Side-chain changes in a nanobody against a phage protein

The target is a transmembrane-helix-containing protein from an unclassified member of the Caudoviricetes, the tailed bacteriophages; the sequence used may be a single domain. Its site is a largely helical surface on which nonpolar side chains lie among charged and polar ones.

Target sequence: MRTLVFITLLLNLTFQPHVVASTLTEDCKVRAETAKVLKMAYDKGLPKSQFLLVYQGSDEWNRSVRDIIHAIYRGDTDNVTASQLYDAVYSICLN

The binder is a 118-residue nanobody, numbered sequentially along its chain rather than by an antibody convention.

Starting sequence: QVQLVESGGGLVQAGGSLRLSCAASGSIDSLNSVGWYRQAPGKERELVAAIQIGNGRTYYADSVKGRFTISRDNAKNTVYLQMNSLKPEDTAVYYCAALDKDTVEEYWGQGTQVTVSS

A model of the two together, with the target as the first chain:
Amino acid sequence: MRTLVFITLLLNLTFQPHVVASTLTEDCKVRAETAKVLKMAYDKGLPKSQFLLVYQGSDEWNRSVRDIIHAIYRGDTDNVTASQLYDAVYSICLN
Amino acid sequence: QVQLVESGGGLVQAGGSLRLSCAASGSIDSLNSVGWYRQAPGKERELVAAIQIGNGRTYYADSVKGRFTISRDNAKNTVYLQMNSLKPEDTAVYYCAALDKDTVEEYWGQGTQVTVSS
């Protein structure tokens, strides 16, 4: 819980209005999984430019992913694990 | 570990069409993303199109928007690149590449040649 609140404040994440529960749950899992993968890539030393190309679209999804990429690569998540980032993003998305 | 095999390349006249296939040796649901890259002689490799496996969202380079379409067939563990209205400047070796969502390993195919004659 403290780690979740801390990550939320550091990342300055925003969430979308509530949708149907089954659709919302799947969307939030995809968002959390994407954040986890990006964090793992960062921890492994992969360069930021390698991922920004895939997420260049102007829609809310791609903007939110690019925000996560930038936060990870400026070091905001250096004190959390990829699994903790998953949990934080998933929880923020559901609320 | 996943192996990727490209097919569908060849010679085609300008204005023609080709469909490239990228067959994965395992389930594509284990991948975060699959992309098609191309490299023309004397040029750097560039991302042409990509699909995010978890949500099906696609990306296209400006040079191919409206002409190329990336898609997936989960039953065949295959990602396709439909290339329409081909131009001589599309001539390149095309590679599929993927990122494993569990290990973050990059997988690359061997490439397939596409040649568009004027």

Nothing here is measured: all structures and binding effects are computational predictions.

In the starting complex, the binder's CDR3 loop sets L99 against target F51 and V104 against target V37, M40 and A41. Its CDR2 loop faces the target stretch from V54 to W61. In CDR1, N32 touches target V37 and hydrogen-bonds to target Y55, while framework residue L47 meets target L53. Each step alters the binder and is compared with the best design so far, called the working design.

1. The changes are A50S in CDR2 and K101L in CDR3. Against the target, this variant is predicted to perform far worse than the working design. Binder A50 rests against target V54, and K101 grazes target E33 and V37. Serine brings a hydroxyl to a nonpolar contact, and leucine removes a positive charge near an acid. Either could be costly, but the changes come together and the variant has no reliable pose, so neither can be singled out. Both are discarded.

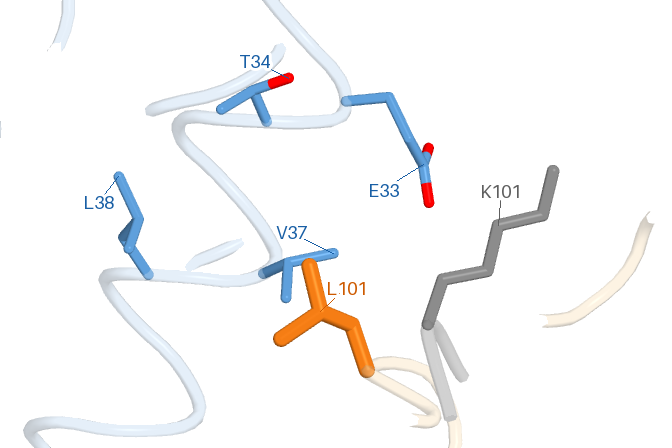
K101L laid onto the earlier pose near target E33, T34, V37 and L38, with the old side chain gray, the new one orange and target residues blue. The close-ups each come from a single predicted structure, whose polar contacts are dashed; the text follows the consensus of the predictions, so the two can differ.

2. The change is Q52A in CDR2, and predicted affinity worsens greatly. Binder Q52 hydrogen-bonds to the backbone of target V54 and to W61, and lies against Y55. Alanine has neither the reach nor the amide for these interactions, which probably explains why the variant finds no convincing placement. Glutamine stays.

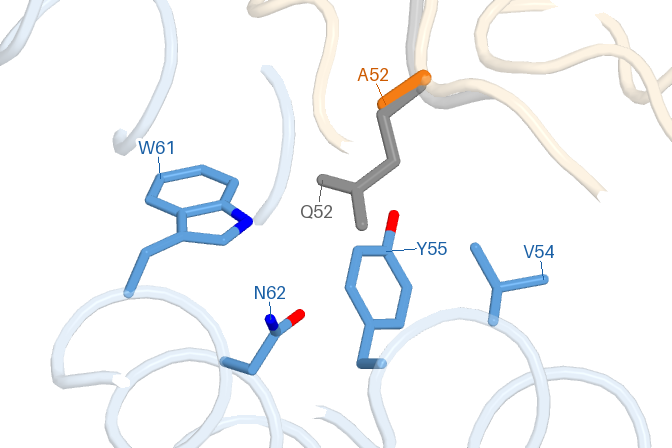
Q52A laid onto the earlier pose, with target V54, Y55, W61 and N62.

3. For R57E in CDR2, the model suggests lower affinity than before. Binder R57 forms a salt bridge with target D59 and leans on the ring of target W61. Glutamate would put a negative charge beside D59 and make a poorer partner for the aromatic face. This remains an inference, since the variant's pose is uncertain. Arginine is retained.

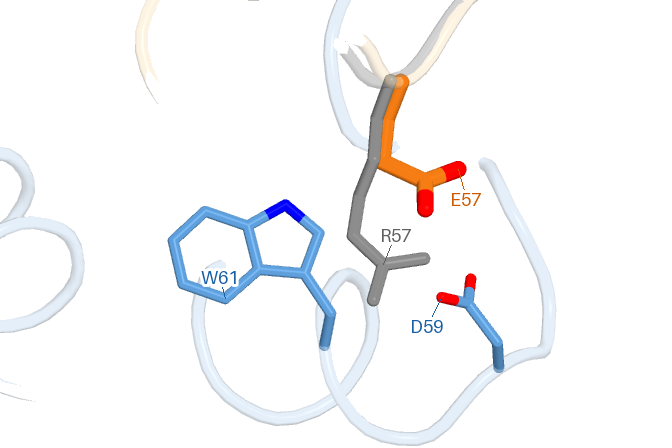
R57E with target D59 and W61.

4. With Y59D in CDR2, computed affinity declines sharply relative to the working design. Binder Y59 lies against target Q56. Aspartate replaces a broad ring with a short, charged group that is costly to shield from water. No dependable complex emerges, plausibly because that contact surface is gone, and the change is dropped.

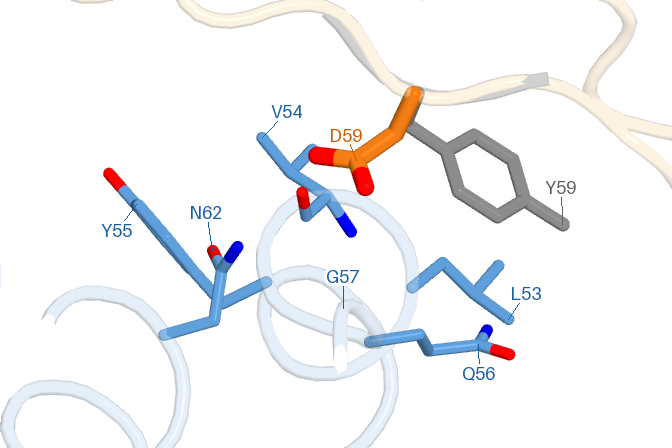
Y59D laid onto the earlier pose, with target L53, V54, Y55, Q56, G57 and N62.

5. Following Y59I, the binder's expected affinity decreases greatly. Isoleucine is uncharged and hydrophobic, yet it too leaves the binder without a trustworthy pose in place of the tyrosine's contact with target Q56. The charge of aspartate is therefore unlikely to be the whole explanation for step 4; the length or flat shape of tyrosine seems to matter. Y59 stays.

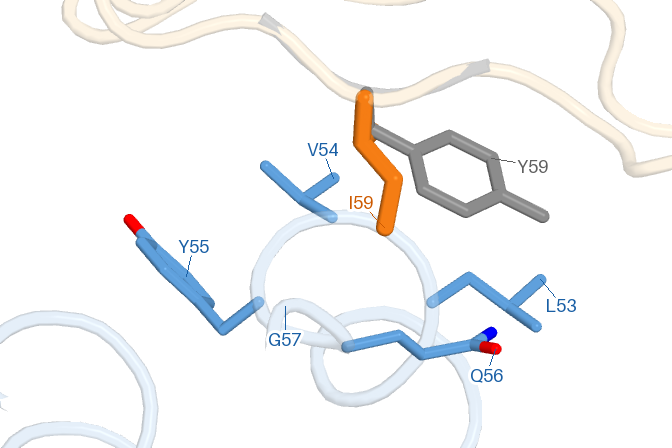
Y59I laid onto the earlier pose, with target L53, V54, Y55, Q56 and G57.

6. The K101Y variant, altered in CDR3, is predicted to perform far worse than the working design. Binder K101 makes only glancing contact with target E33 and V37, and the variant cannot be placed with confidence, so the contacts explain little. A flexible, positive side chain may suit the neighborhood of E33 better than a rigid ring does. Lysine is kept.

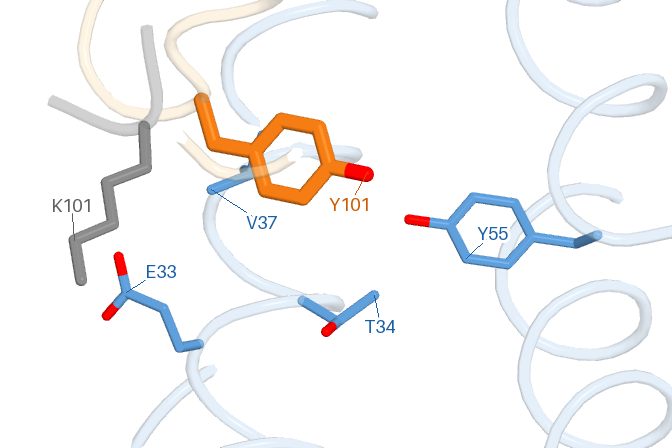
K101Y laid onto the earlier pose, with target E33, T34, V37 and Y55.

7. The changes are D102N and E106Y, both in CDR3, and predicted affinity improves. Binder D102 sits near the like charge of target E33, whereas the neutral N102 just brushes target M40. At binder position 106, a hydrogen bond to target Q50 gives way to a ring lying against that residue. Binder Q52 also gains a hydrogen bond to target Y55 and loses the one to W61. Relief of repulsion and added packing are both plausible causes, and this step cannot separate them. Both changes enter the working design.

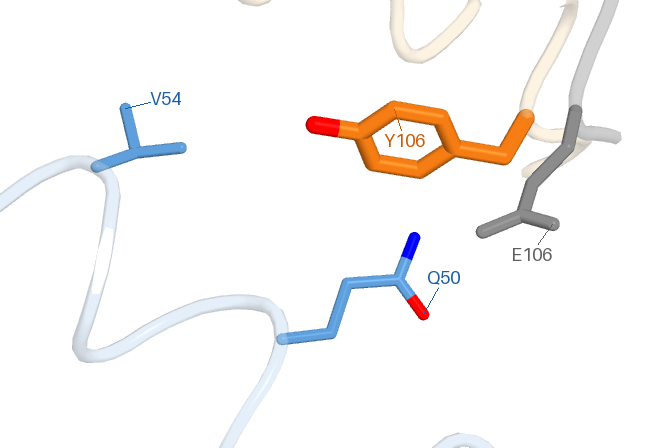
E106Y with target Q50 and V54.

8. For S33G in CDR1, the model suggests much lower affinity than before. Binder S33 makes only faint contact with target V54, too little to account for so large a loss, and the variant has no settled pose. Glycine frees the backbone, so it may loosen the loop's shape. The change is discarded.

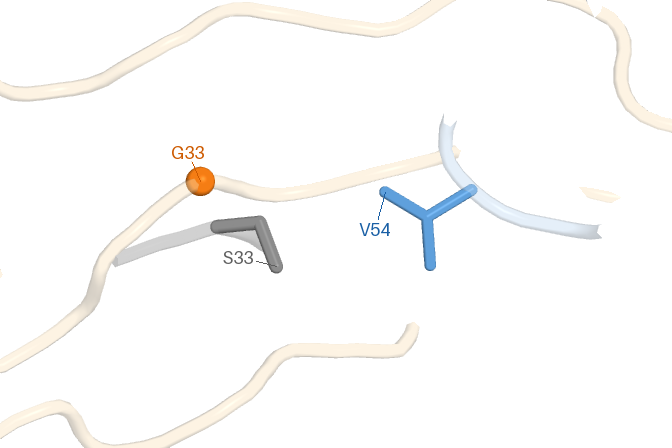
S33G with target V54.

9. With S33L in CDR1 and T103D in CDR3, computed affinity falls far below that of the working design. Leucine adds bulk where binder S33 skims target V54. Binder T103 hydrogen-bonds to target K44 through its backbone, so although aspartate might seem a natural partner for lysine, the existing bond needs no charge and could suffer if the loop shifts. With no reliable pose, the loss cannot be assigned to either change. Neither is kept.

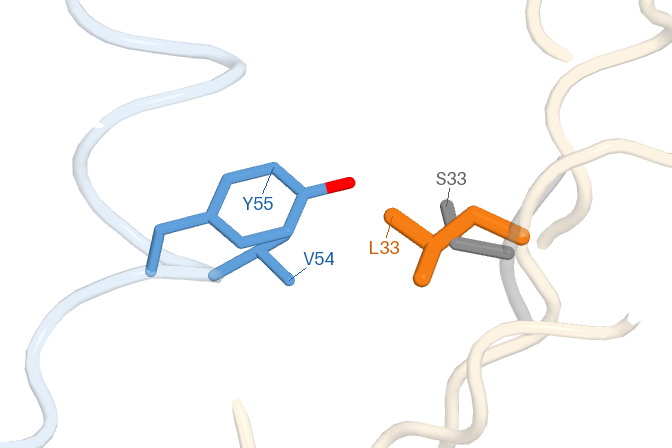
S33L with target V54 and Y55.

10. Following T103V in CDR3, expected affinity increases. Valine has nearly the shape of threonine, with a methyl in place of the hydroxyl, and the backbone hydrogen bond to target K44 persists. The differences lie elsewhere: binder Y37 meets target L53, and binder L47 meets target V54 and Q56. Meanwhile, binder Q52 no longer lies against target Y55, binder N55 leaves target W61, and the salt bridge from binder R57 to target D59 opens. The local contact does not explain the gain, which may come from a small resettling of the whole nanobody. V103 is carried forward.

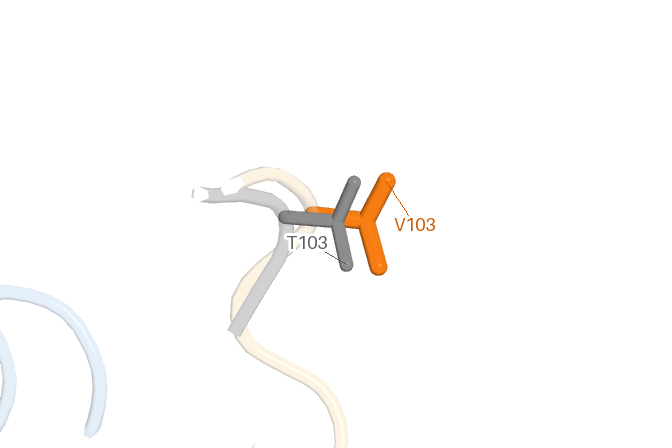
T103V, with no target residue close enough to be drawn.

11. Y59I, now made in the updated working design, is predicted to perform far worse than that design. Here binder Y59 hydrogen-bonds to target Q56 and lies along Q56 and G57, while I59 only grazes target G57 and N62. Binder Q52 picks up target V30, but binder K101 loses its packing with target V37, and binder V104 its packing with target K44. The shorter, branched side chain apparently cannot replace the ring, and the disturbance reaches CDR3. Tyrosine remains.

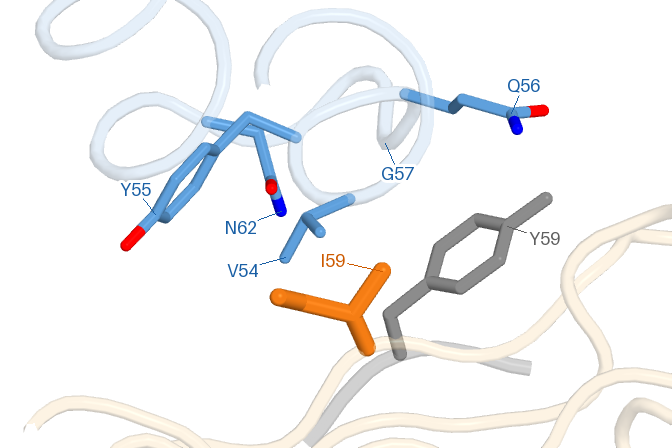
Y59I with target V54, Y55, Q56, G57 and N62.

12. The changes are Y59H in CDR2 and K101Y in CDR3, and predicted affinity worsens greatly. Histidine is aromatic but has less reach than the tyrosine that meets target Q56 and G57. Binder K101, which now rests against target E33 and V37, loses its charge. The variant yields no credible pose. Since K101Y alone was damaging in step 6, this result says little about histidine itself. Both changes are dropped.

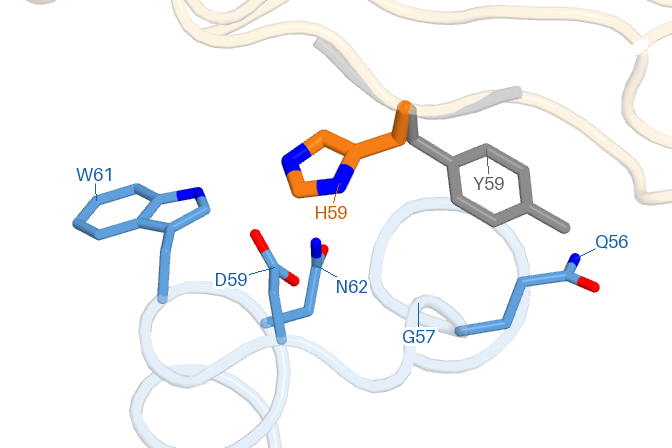
Y59H laid onto the earlier pose, with target Q56, G57, D59, W61 and N62.

13. For V103Y in CDR3, the model suggests much lower affinity than before. Binder V103 engages target K44 through its backbone, which tyrosine could in principle also do, so the contacts offer no direct reason. The variant's placement is uncertain. Threonine and valine are both compact and branched next to the backbone, and that shape may support the loop in a way a large ring cannot. Valine stays.

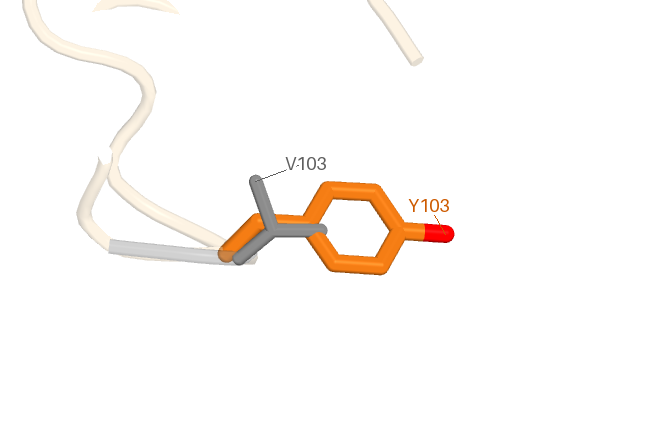
V103Y, with no target residue close enough to be drawn.

14. With N32F in CDR1, computed affinity improves greatly over the working design. Binder N32 hydrogen-bonds to target Y55; F32 gives up that bond and lies against target T34 and V37. Covering this helical surface with a nonpolar ring is probably worth more than the polar contact. Binder R57 also regains its salt bridge with target D59, and binder Y59 settles against target L53 and V54, while the contacts that binder Y37 and L47 gained in step 10 disappear. F32 joins the working design.

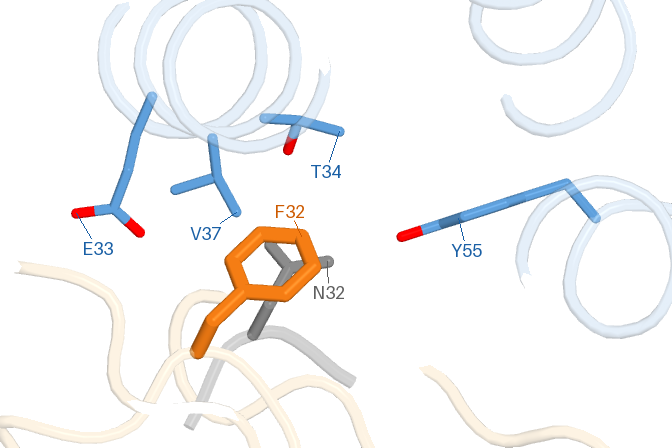
N32F with target E33, T34, V37 and Y55.

15. Following R57K in CDR2, expected affinity is about maintained. Lysine keeps the arginine's contact with target W61 but forms no salt bridge with target D59. The bridge thus appears dispensable. Read alongside step 3, the result suggests that a long, positive side chain beside W61 is enough, whereas an acid is unwelcome. With no clear gain, the working design keeps R57.

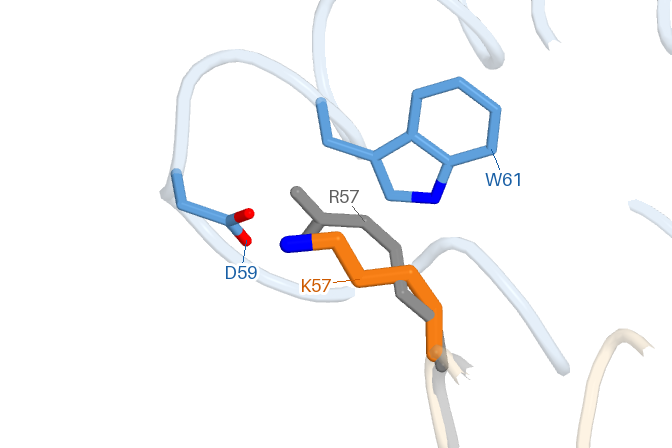
R57K with target D59 and W61.

16. The S33L variant, this time with no accompanying change, is predicted to perform on par with the working design. Binder S33 has no consistent target contact at this stage, and L33 reaches target F51 and V54. However, binder Y59 loses target L53 and binder V104 loses target V37, so the gains and losses may cancel. This tolerance casts suspicion on T103D in step 9, although the surrounding design has since changed. Serine is retained.

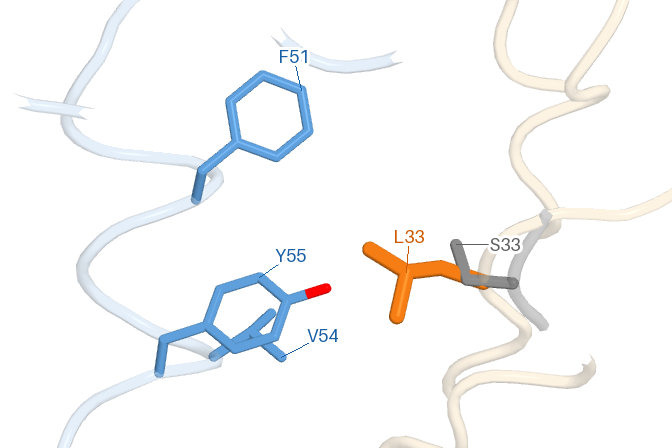
S33L with target F51, V54 and Y55.

The best design is the one reached in step 14, carrying N32F, D102N, T103V and E106Y. It is predicted to bind far better than the starting nanobody, and its interface is modelled with confidence.

Final sequence: QVQLVESGGGLVQAGGSLRLSCAASGSIDSLFSVGWYRQAPGKERELVAAIQIGNGRTYYADSVKGRFTISRDNAKNTVYLQMNSLKPEDTAVYYCAALDKNVVEYYWGQGTQVTVSS

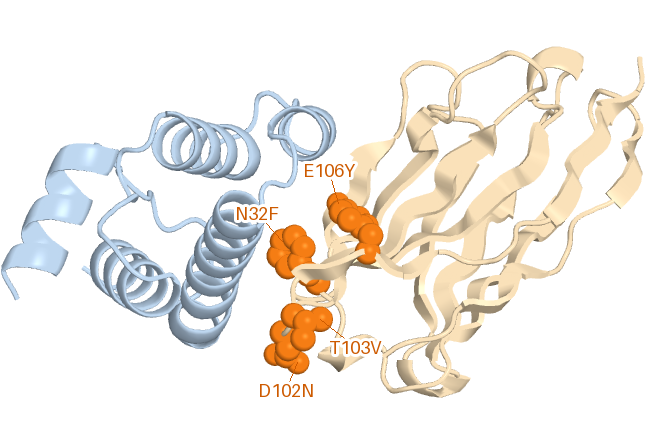
The whole final complex, with the target pale blue, the binder pale orange and the side chains that differ from the start as orange spheres.

For this target, the predictions favor a binder that covers the nonpolar parts of the site with well-fitted side chains. Binder F32 covers target T34 and V37, V104 covers V37, M40 and A41, and L99 meets F51; of these, only position 32 was varied. Binder position 59, against target L53 and V54, does best with tyrosine among the residues tried. Position 103 favors compact valine, with its backbone bonded to target K44. Neutral N102 and aromatic Y106, the latter against target L46 and Q50, are favored as a pair.

Around this packing, the predictions favor glutamine at binder position 52, hydrogen-bonded to target T34 and Y55; lysine at 101, paired with target E33; and arginine or lysine at 57, beside target W61. Binder E105, never varied, adds a salt bridge to target K44. Position 33 accepts serine or, in the final design, leucine. The changes to avoid are glycine at 33, alanine at 52, glutamate at 57, aspartate or isoleucine at 59, and tyrosine at 101 or 103.